# A nanobody against a bacterial DUF4258 domain-containing protein

Our starting design is a nanobody that sits with its CDR2 and CDR3 loops against a bacterial DUF4258 domain-containing protein.

The target: MIKPDENLVPDWDEDNISHIAKHGLTPEQVEEVYYSEGPFPILAVKEKKKYIKSAEYRYRLWGTHASGTCIEVIVASYPHYGVWRCVTAFPMSNTTQKAYFKRVRK

The starting nanobody: QVQLQESGGGLVQPGGSLRLSCAASGRTSDTKSVSWFRQAPGKEREFVATANLILGRTFYADSVQGRFTVSRDNAKNTVYLQMNSLKPEDTAVYYCAIRLRGDGPPESDYWGQGTQVTVSS

The two are predicted to dock like this:
């Protein structure tokens, strides 16, 4: 099971803040998922293609924020530069939530 | 273009304190964050701390949490790293970096030349 690098810090600006706000989410809620602060374990699921820029890779992160809402975060990770970027985040679909709990309650 | 100059490094005993400065000049209006990194000889550069100017929040590596503090003086366009309770493992060249607004990769960040911090008894 892949785990996000807890030593990376989030890269927030007006673009990704406003994007997740369309889904009712705040930077703090996304961070609570990334750093595993919710009541259920996080899962790093399915990576997107590695970009030719050497420091970036992407993955889907499933988890819960501190109040327990299940969200999916698309993470662009730049470990060489010490940061991760929330590309987007949104509440899990019913199907995704079912798959998530099937895996974390094992 | 942005120019960064670190200062305030030096030799200090374990348990001591130093304050590093990162003075920025040039086109700084698009800055979203200012970060501190460090690199010890033979090691990879590692993240130390960041100030996100969009959210007004600070973030720290676990190894320095509670000992280091980032602050900013907007009037002087200067960011500080207050380092307390210094340990020999904090010995490194410290760099500041500025990341500009946008979705671009961190490779577009501006970096200073570095300032040496040595913690030795």
């Amino acid at each position: 099971m892949i785990k996000p690098d807890e030593n990376l810090v989030p890269d927030w600006d007006e673009d990704n803040i406003s994007h997740i706000a369309k889904h009712g989410l705040t930077p703090e809620q996304v961070e609570e998922v990334y750093y595993s602060e919710g009541p259920f374990p996080i899962l790093a699921v399915k990576e997107k293609k590695k970009y030719i820029k050497s420091a970036e890779y992407r993955y889907r992160l499933w988890g819960t924020h501190a109040s327990g809402t299940c969200i999916e975060v698309i993470v662009a990770s730049y470990p060489h530069y010490g940061v991760w970027r929330c590309v987007t985040a949104f509440p899990m679909s019913n199907t995704t939530q079912k798959a998530y709990f099937k895996r974390v309650r094992k | 273009q942005v120019q960064l100059q670190e200062s305030g490094g030096g030799l200090v005993q374990p348990g001591g304190s130093l304050r590093l400065s990162c003075a920025a000049s040039g086109r700084t209006s698009d800055t979203k964050s200012v970060s501190w990194f460090r690199q010890a000889p033979g090691k990879e550069r590692e993240f130390v701390a960041t100030a996100n100017l969009i959210l007004g929040r600070t973030f720290y590596a676990d190894s320095v949490q509670g000992r280091f503090t980032v602050s900013r003086d907007n009037a002087k366009n200067t960011v500080y790293l207050q380092m307390n309770s210094l340990k020999p493992e904090d010995t490194a060249v410290y760099y500041c970096a500025i990341r500009l607004r946008g979705d671009g990769p961190p490779e577009s960040d501006y970096w200073g030349q570095g300032t040496q911090v040595t913690v030795s008894s």

Every structure here is modelled, so read each effect on binding as a prediction, not a measurement. Numbering is sequential along each chain, without an antibody numbering scheme.

CDR2 covers the target's Val9, Pro10 and Trp12. Basic binder residues meet the target's acidic Asp11, Asp13, Glu14, Glu28 and Glu31, while CDR3 also rests on its Tyr78 and Tyr81. We compare each design with the baseline, the best design so far.

## Leucine 55 to lysine, proline 106 to alanine

Given these two mutations, the model expects greatly diminished binding. Leu55 in CDR2 normally lies against the target's Trp12, Ile17 and Pro27, and Pro106 in CDR3 against its Tyr78 and Tyr81. The mutant cannot be placed reliably, and either change could be responsible.

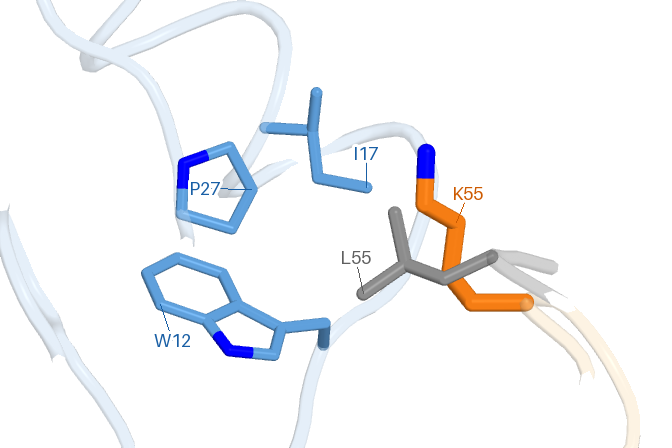
Leucine 55 to lysine beside Trp12, Ile17 and Pro27, with the old side chain gray, the new one orange and target residues blue. The close-ups each come from a single predicted structure, whose polar contacts are dashed; the text counts only contacts that most of the models share.

## Lysine 32 to arginine

Per the model, this CDR1 mutation probably leaves affinity about the same. Lysine forms salt bridges with the target's Asp11 and Asp13, but also sits near its positive Arg85. Arginine holds no lasting contact, which suggests those bridges bring little net benefit.

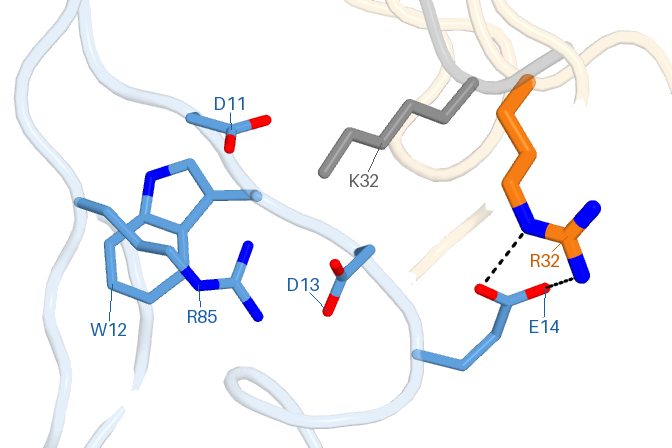
Lysine 32 to arginine, with the target's Asp11, Asp13 and Arg85.

## Arginine 57 to tyrosine

Assuming the binder acquires this tyrosine, the predicted complex is far less stable. Arg57 in CDR2 pairs with the target's helical Glu28 and Glu31. Tyrosine cannot supply that charge, and the model finds no convincing pose, so this pairing looks important.

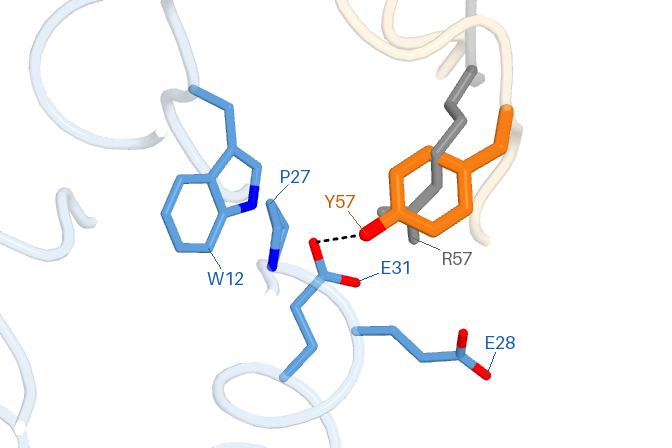
Arginine 57 to tyrosine, with the target's Glu28 and Glu31.

## Lysine 32 to isoleucine, aspartate 103 to arginine

The model classes this pair as affinity-enhancing. Ile32 gives up lysine's salt bridges but still leans on the target's Asp13. In CDR3, Asp103 bridged to the target's Arg85 while sitting close to its Asp13 and Asp15; arginine has no stable partner.

The binder's Arg99 now pairs with the target's Asp13, and its Pro105 meets the target's Tyr78. Relief of like-charge crowding may help, though we cannot credit either mutation alone. Both enter the baseline.

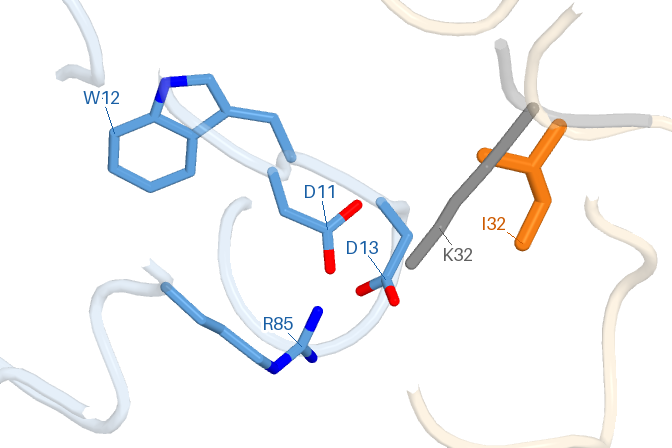
Lysine 32 to isoleucine, with the target's Asp11, Asp13 and Arg85.

## Arginine 101 to lysine, aspartate 109 to leucine

The predicted verdict on these CDR3 mutations is essentially unchanged binding. Lys101 loses arginine's salt bridge to the target's Glu14, while Leu109 settles against its Tyr81, which aspartate only grazed. A loss and a gain may cancel. We keep neither mutation.

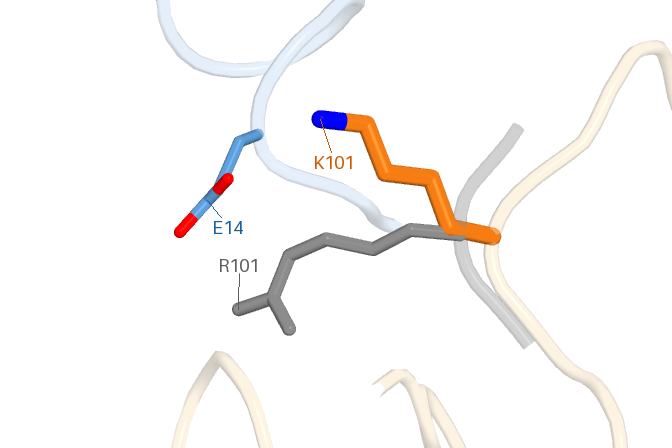
Arginine 101 to lysine, with the target's Glu14.

## Aspartate 109 to methionine

This mutation is expected to improve binding. Methionine packs against the target's Tyr81, and a flexible, nonpolar chain plausibly suits that ring better than a carboxylate. In the binder's framework, Phe37 gains contact with the target's Gly82, and Arg45 hydrogen-bonds to the backbone of its His80. Met109 joins the baseline.

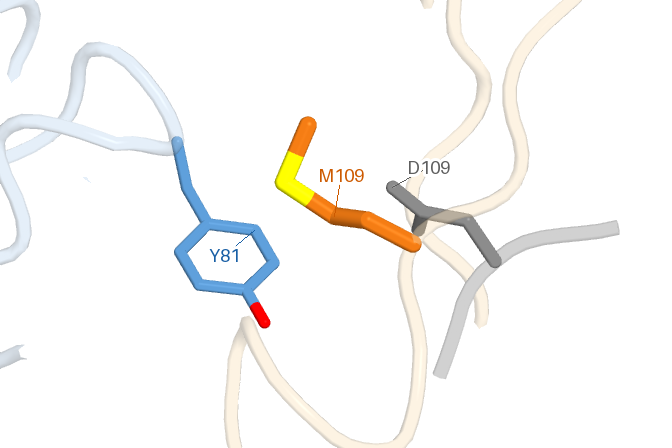
Aspartate 109 to methionine, with the target's Tyr81.

## Leucine 55 to arginine

With arginine here, the model expects sharply diminished binding. The new side chain still touches the target's Trp12 and Pro27, reaches its Glu28 and even forms a salt bridge with its Glu31, but loses Ile17. Apparently that bridge cannot pay for putting a charge on a hydrophobic patch.

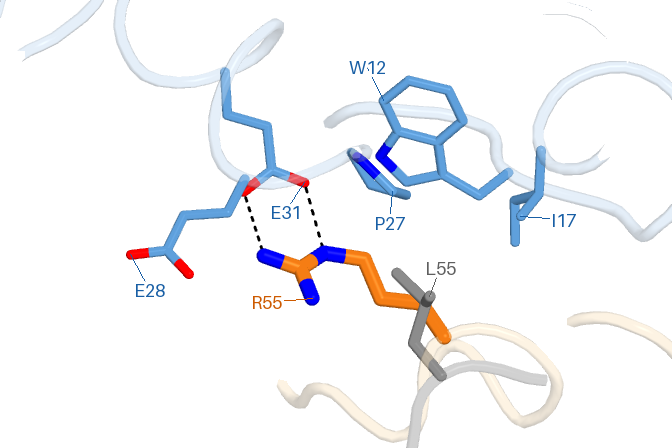
Leucine 55 to arginine, with the target's Trp12, Ile17, Pro27 and Glu31.

## Threonine 50 to histidine, proline 106 to lysine

According to the model, this pair probably has little effect on affinity. His50 in CDR2 packs on the target's Val9, which threonine only brushed, but the binder's Phe59 loses that contact. Lys106 keeps the target's Tyr81 and releases its Tyr78. Contacts seem to be traded, and the baseline stands.

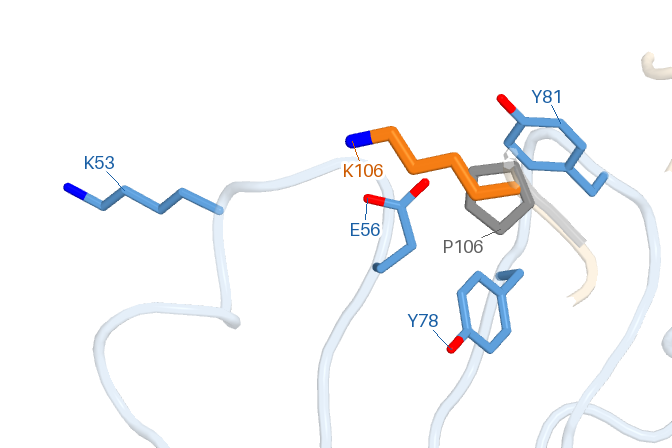
Proline 106 to lysine, with the target's Tyr78 and Tyr81.

## Serine 35 to methionine

If the binder takes this CDR1 mutation, the modelled complex is less stable. Serine has no regular target contact, and methionine only skims the target's Val9 and Val83. Meanwhile the binder's Phe59 loses its hold on the target's Val9 and Pro10, so the added bulk may disturb useful packing.

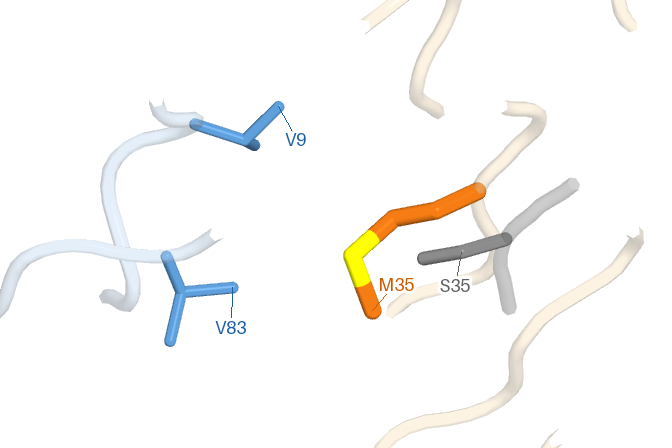
Serine 35 to methionine, with the target's Val9 and Val83.

## Threonine 50 to proline

This mutant is classed as affinity-reducing in the model. Proline makes fuller contact with the target's Val9 than threonine does, so the contacts don't explain the loss. Its rigid ring and missing backbone NH may suit this part of the nanobody poorly.

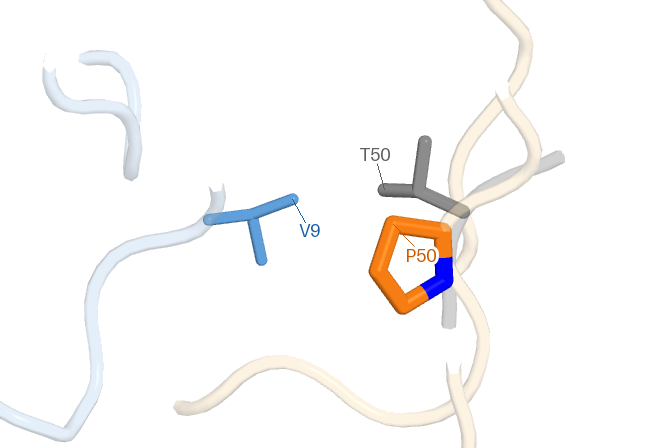
Threonine 50 to proline, with the target's Val9.

## Leucine 55 to arginine, proline 106 to lysine

The computed verdict is much weaker binding. Both mutations put charges where nonpolar side chains met the target, at its Trp12 patch and its Tyr78 and Tyr81, and no reliable pose emerges. Arg55 is the likelier cause, since it is predicted to be very damaging alone.

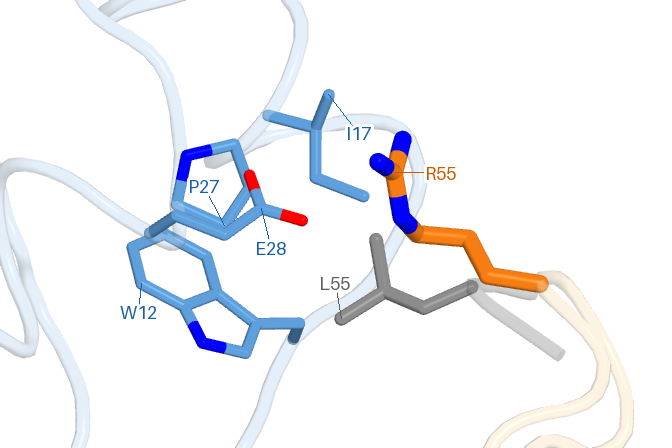
Leucine 55 to arginine, laid onto the earlier design's pose, with the target's Trp12, Ile17 and Pro27.

## Phenylalanine 59 to tyrosine

We expect this CDR2 mutation to strengthen binding. The ring stays on the target's Val9 and Pro10, and tyrosine adds a hydrogen bond to its Glu31. The hydroxyl probably helps because it finds a partner without sacrificing that packing. We carry Tyr59 forward.

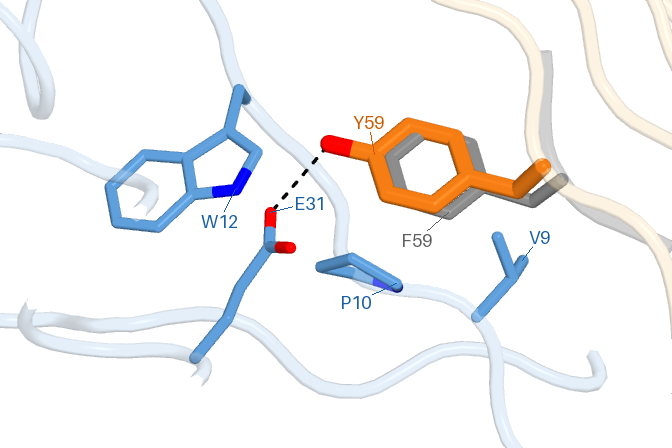
Phenylalanine 59 to tyrosine, with the target's Val9, Pro10 and Glu31.

## Isoleucine 32 to tyrosine

Given this mutation, the model anticipates diminished binding. Tyrosine keeps contact with the target's Asp13 and hydrogen-bonds to its Asp11. However, the binder's Arg99 loses its bridge to Asp13, and its Met109 leaves the target's Val83. The new bond may cost more than it earns.

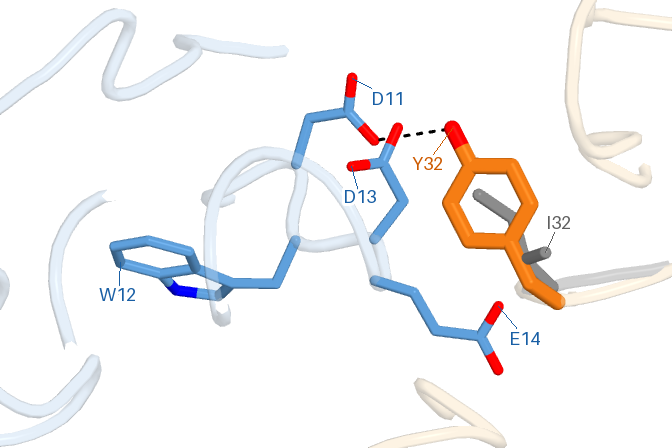
Isoleucine 32 to tyrosine, with the target's Asp11 and Asp13.

## Tyrosine 59 to histidine, proline 105 to histidine

Per the model, these mutations probably lower affinity greatly. The pose shifts, and His59 meets the target's Tyr35 instead of its Val9, Pro10 and Glu31. Pro105 in CDR3 rested on the target's Tyr78 and Val83; histidine hardly reaches Tyr78. With both sites disrupted, we cannot apportion the blame.

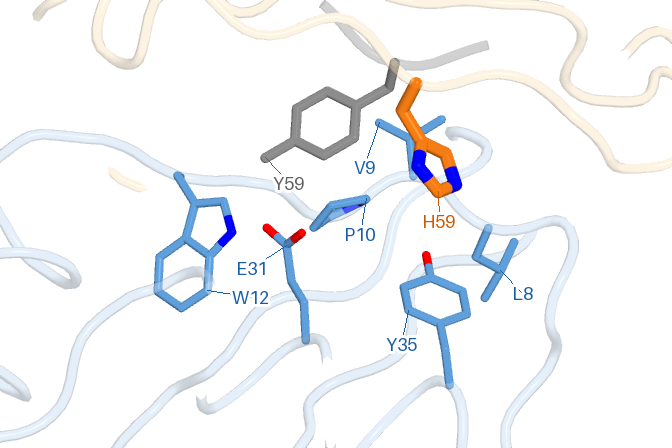
Tyrosine 59 to histidine, with the target's Val9, Pro10, Glu31 and Tyr35.

## Arginine 101 to lysine, proline 106 to methionine

Assuming both mutations, the complex is predicted to be about as stable as before. Lys101 again gives up the salt bridge to the target's Glu14. Met106 retains the target's Tyr78 and Tyr81, exchanging its Ser54 for its Lys53. Both positions may be tolerant, or the effects may offset. Neither mutation is kept.

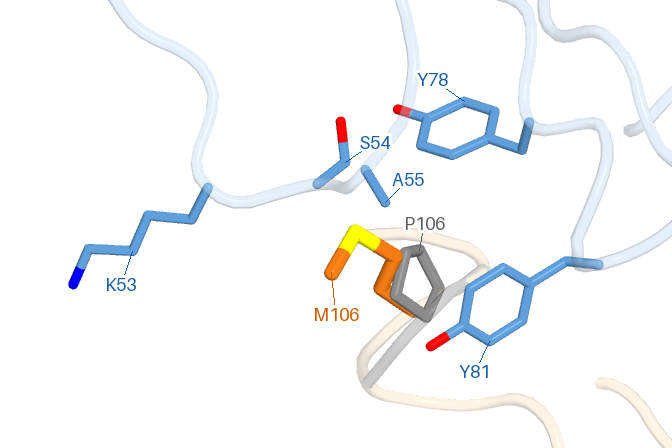
Proline 106 to methionine, with the target's Lys53, Ser54, Tyr78 and Tyr81.

## Glycine 104 to proline

The model classes this CDR3 mutation as roughly affinity-neutral. Proline touches the target's Arg85, where glycine had no consistent contact. But the binder's Pro105 loses the target's Tyr78, and its Met109 loses Tyr81. The loop seems to exchange contacts without net gain, so glycine stays.

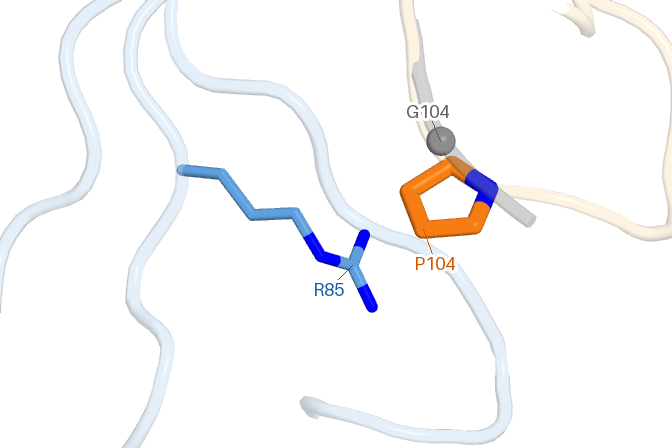
Glycine 104 to proline, with the target's Arg85.

## What this target wants

The best design carries lysine 32 to isoleucine, phenylalanine 59 to tyrosine, aspartate 103 to arginine and aspartate 109 to methionine. It is predicted to bind far better than the start, with a confidently modelled interface.

Its sequence: QVQLQESGGGLVQPGGSLRLSCAASGRTSDTISVSWFRQAPGKEREFVATANLILGRTYYADSVQGRFTVSRDNAKNTVYLQMNSLKPEDTAVYYCAIRLRGRGPPESMYWGQGTQVTVSS

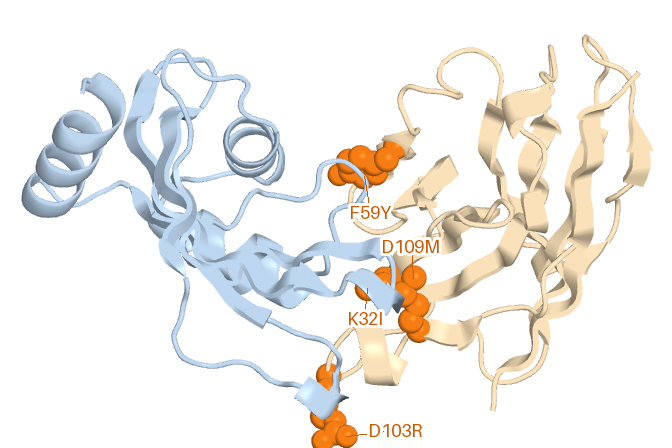
The final complex, with the target pale blue, the binder pale orange and side chains that differ from the start as orange spheres.

In CDR2, the predictions favor hydrophobic leucine at 55 against the target's Trp12, Ile17 and Pro27, positive arginine at 57 for its Glu31, and tyrosine at 59 to span its Val9, Pro10 and Glu31.

In CDR3, they favor nonpolar packing on the target's Tyr78, Tyr81 and Val83, supplied by Pro105, Pro106 and Met109, though 106 appears adaptable. The binder's Arg99 and Arg101 meet the target's Asp11, Asp13 and Glu14, and Ile32 with Arg103 is favored as a pair.

The predictions argue against positive charge at binder position 55, tyrosine at 57 or 32, methionine at 35, proline at 50, and histidines at 59 and 105 together. Always judge a new contact by what it displaces.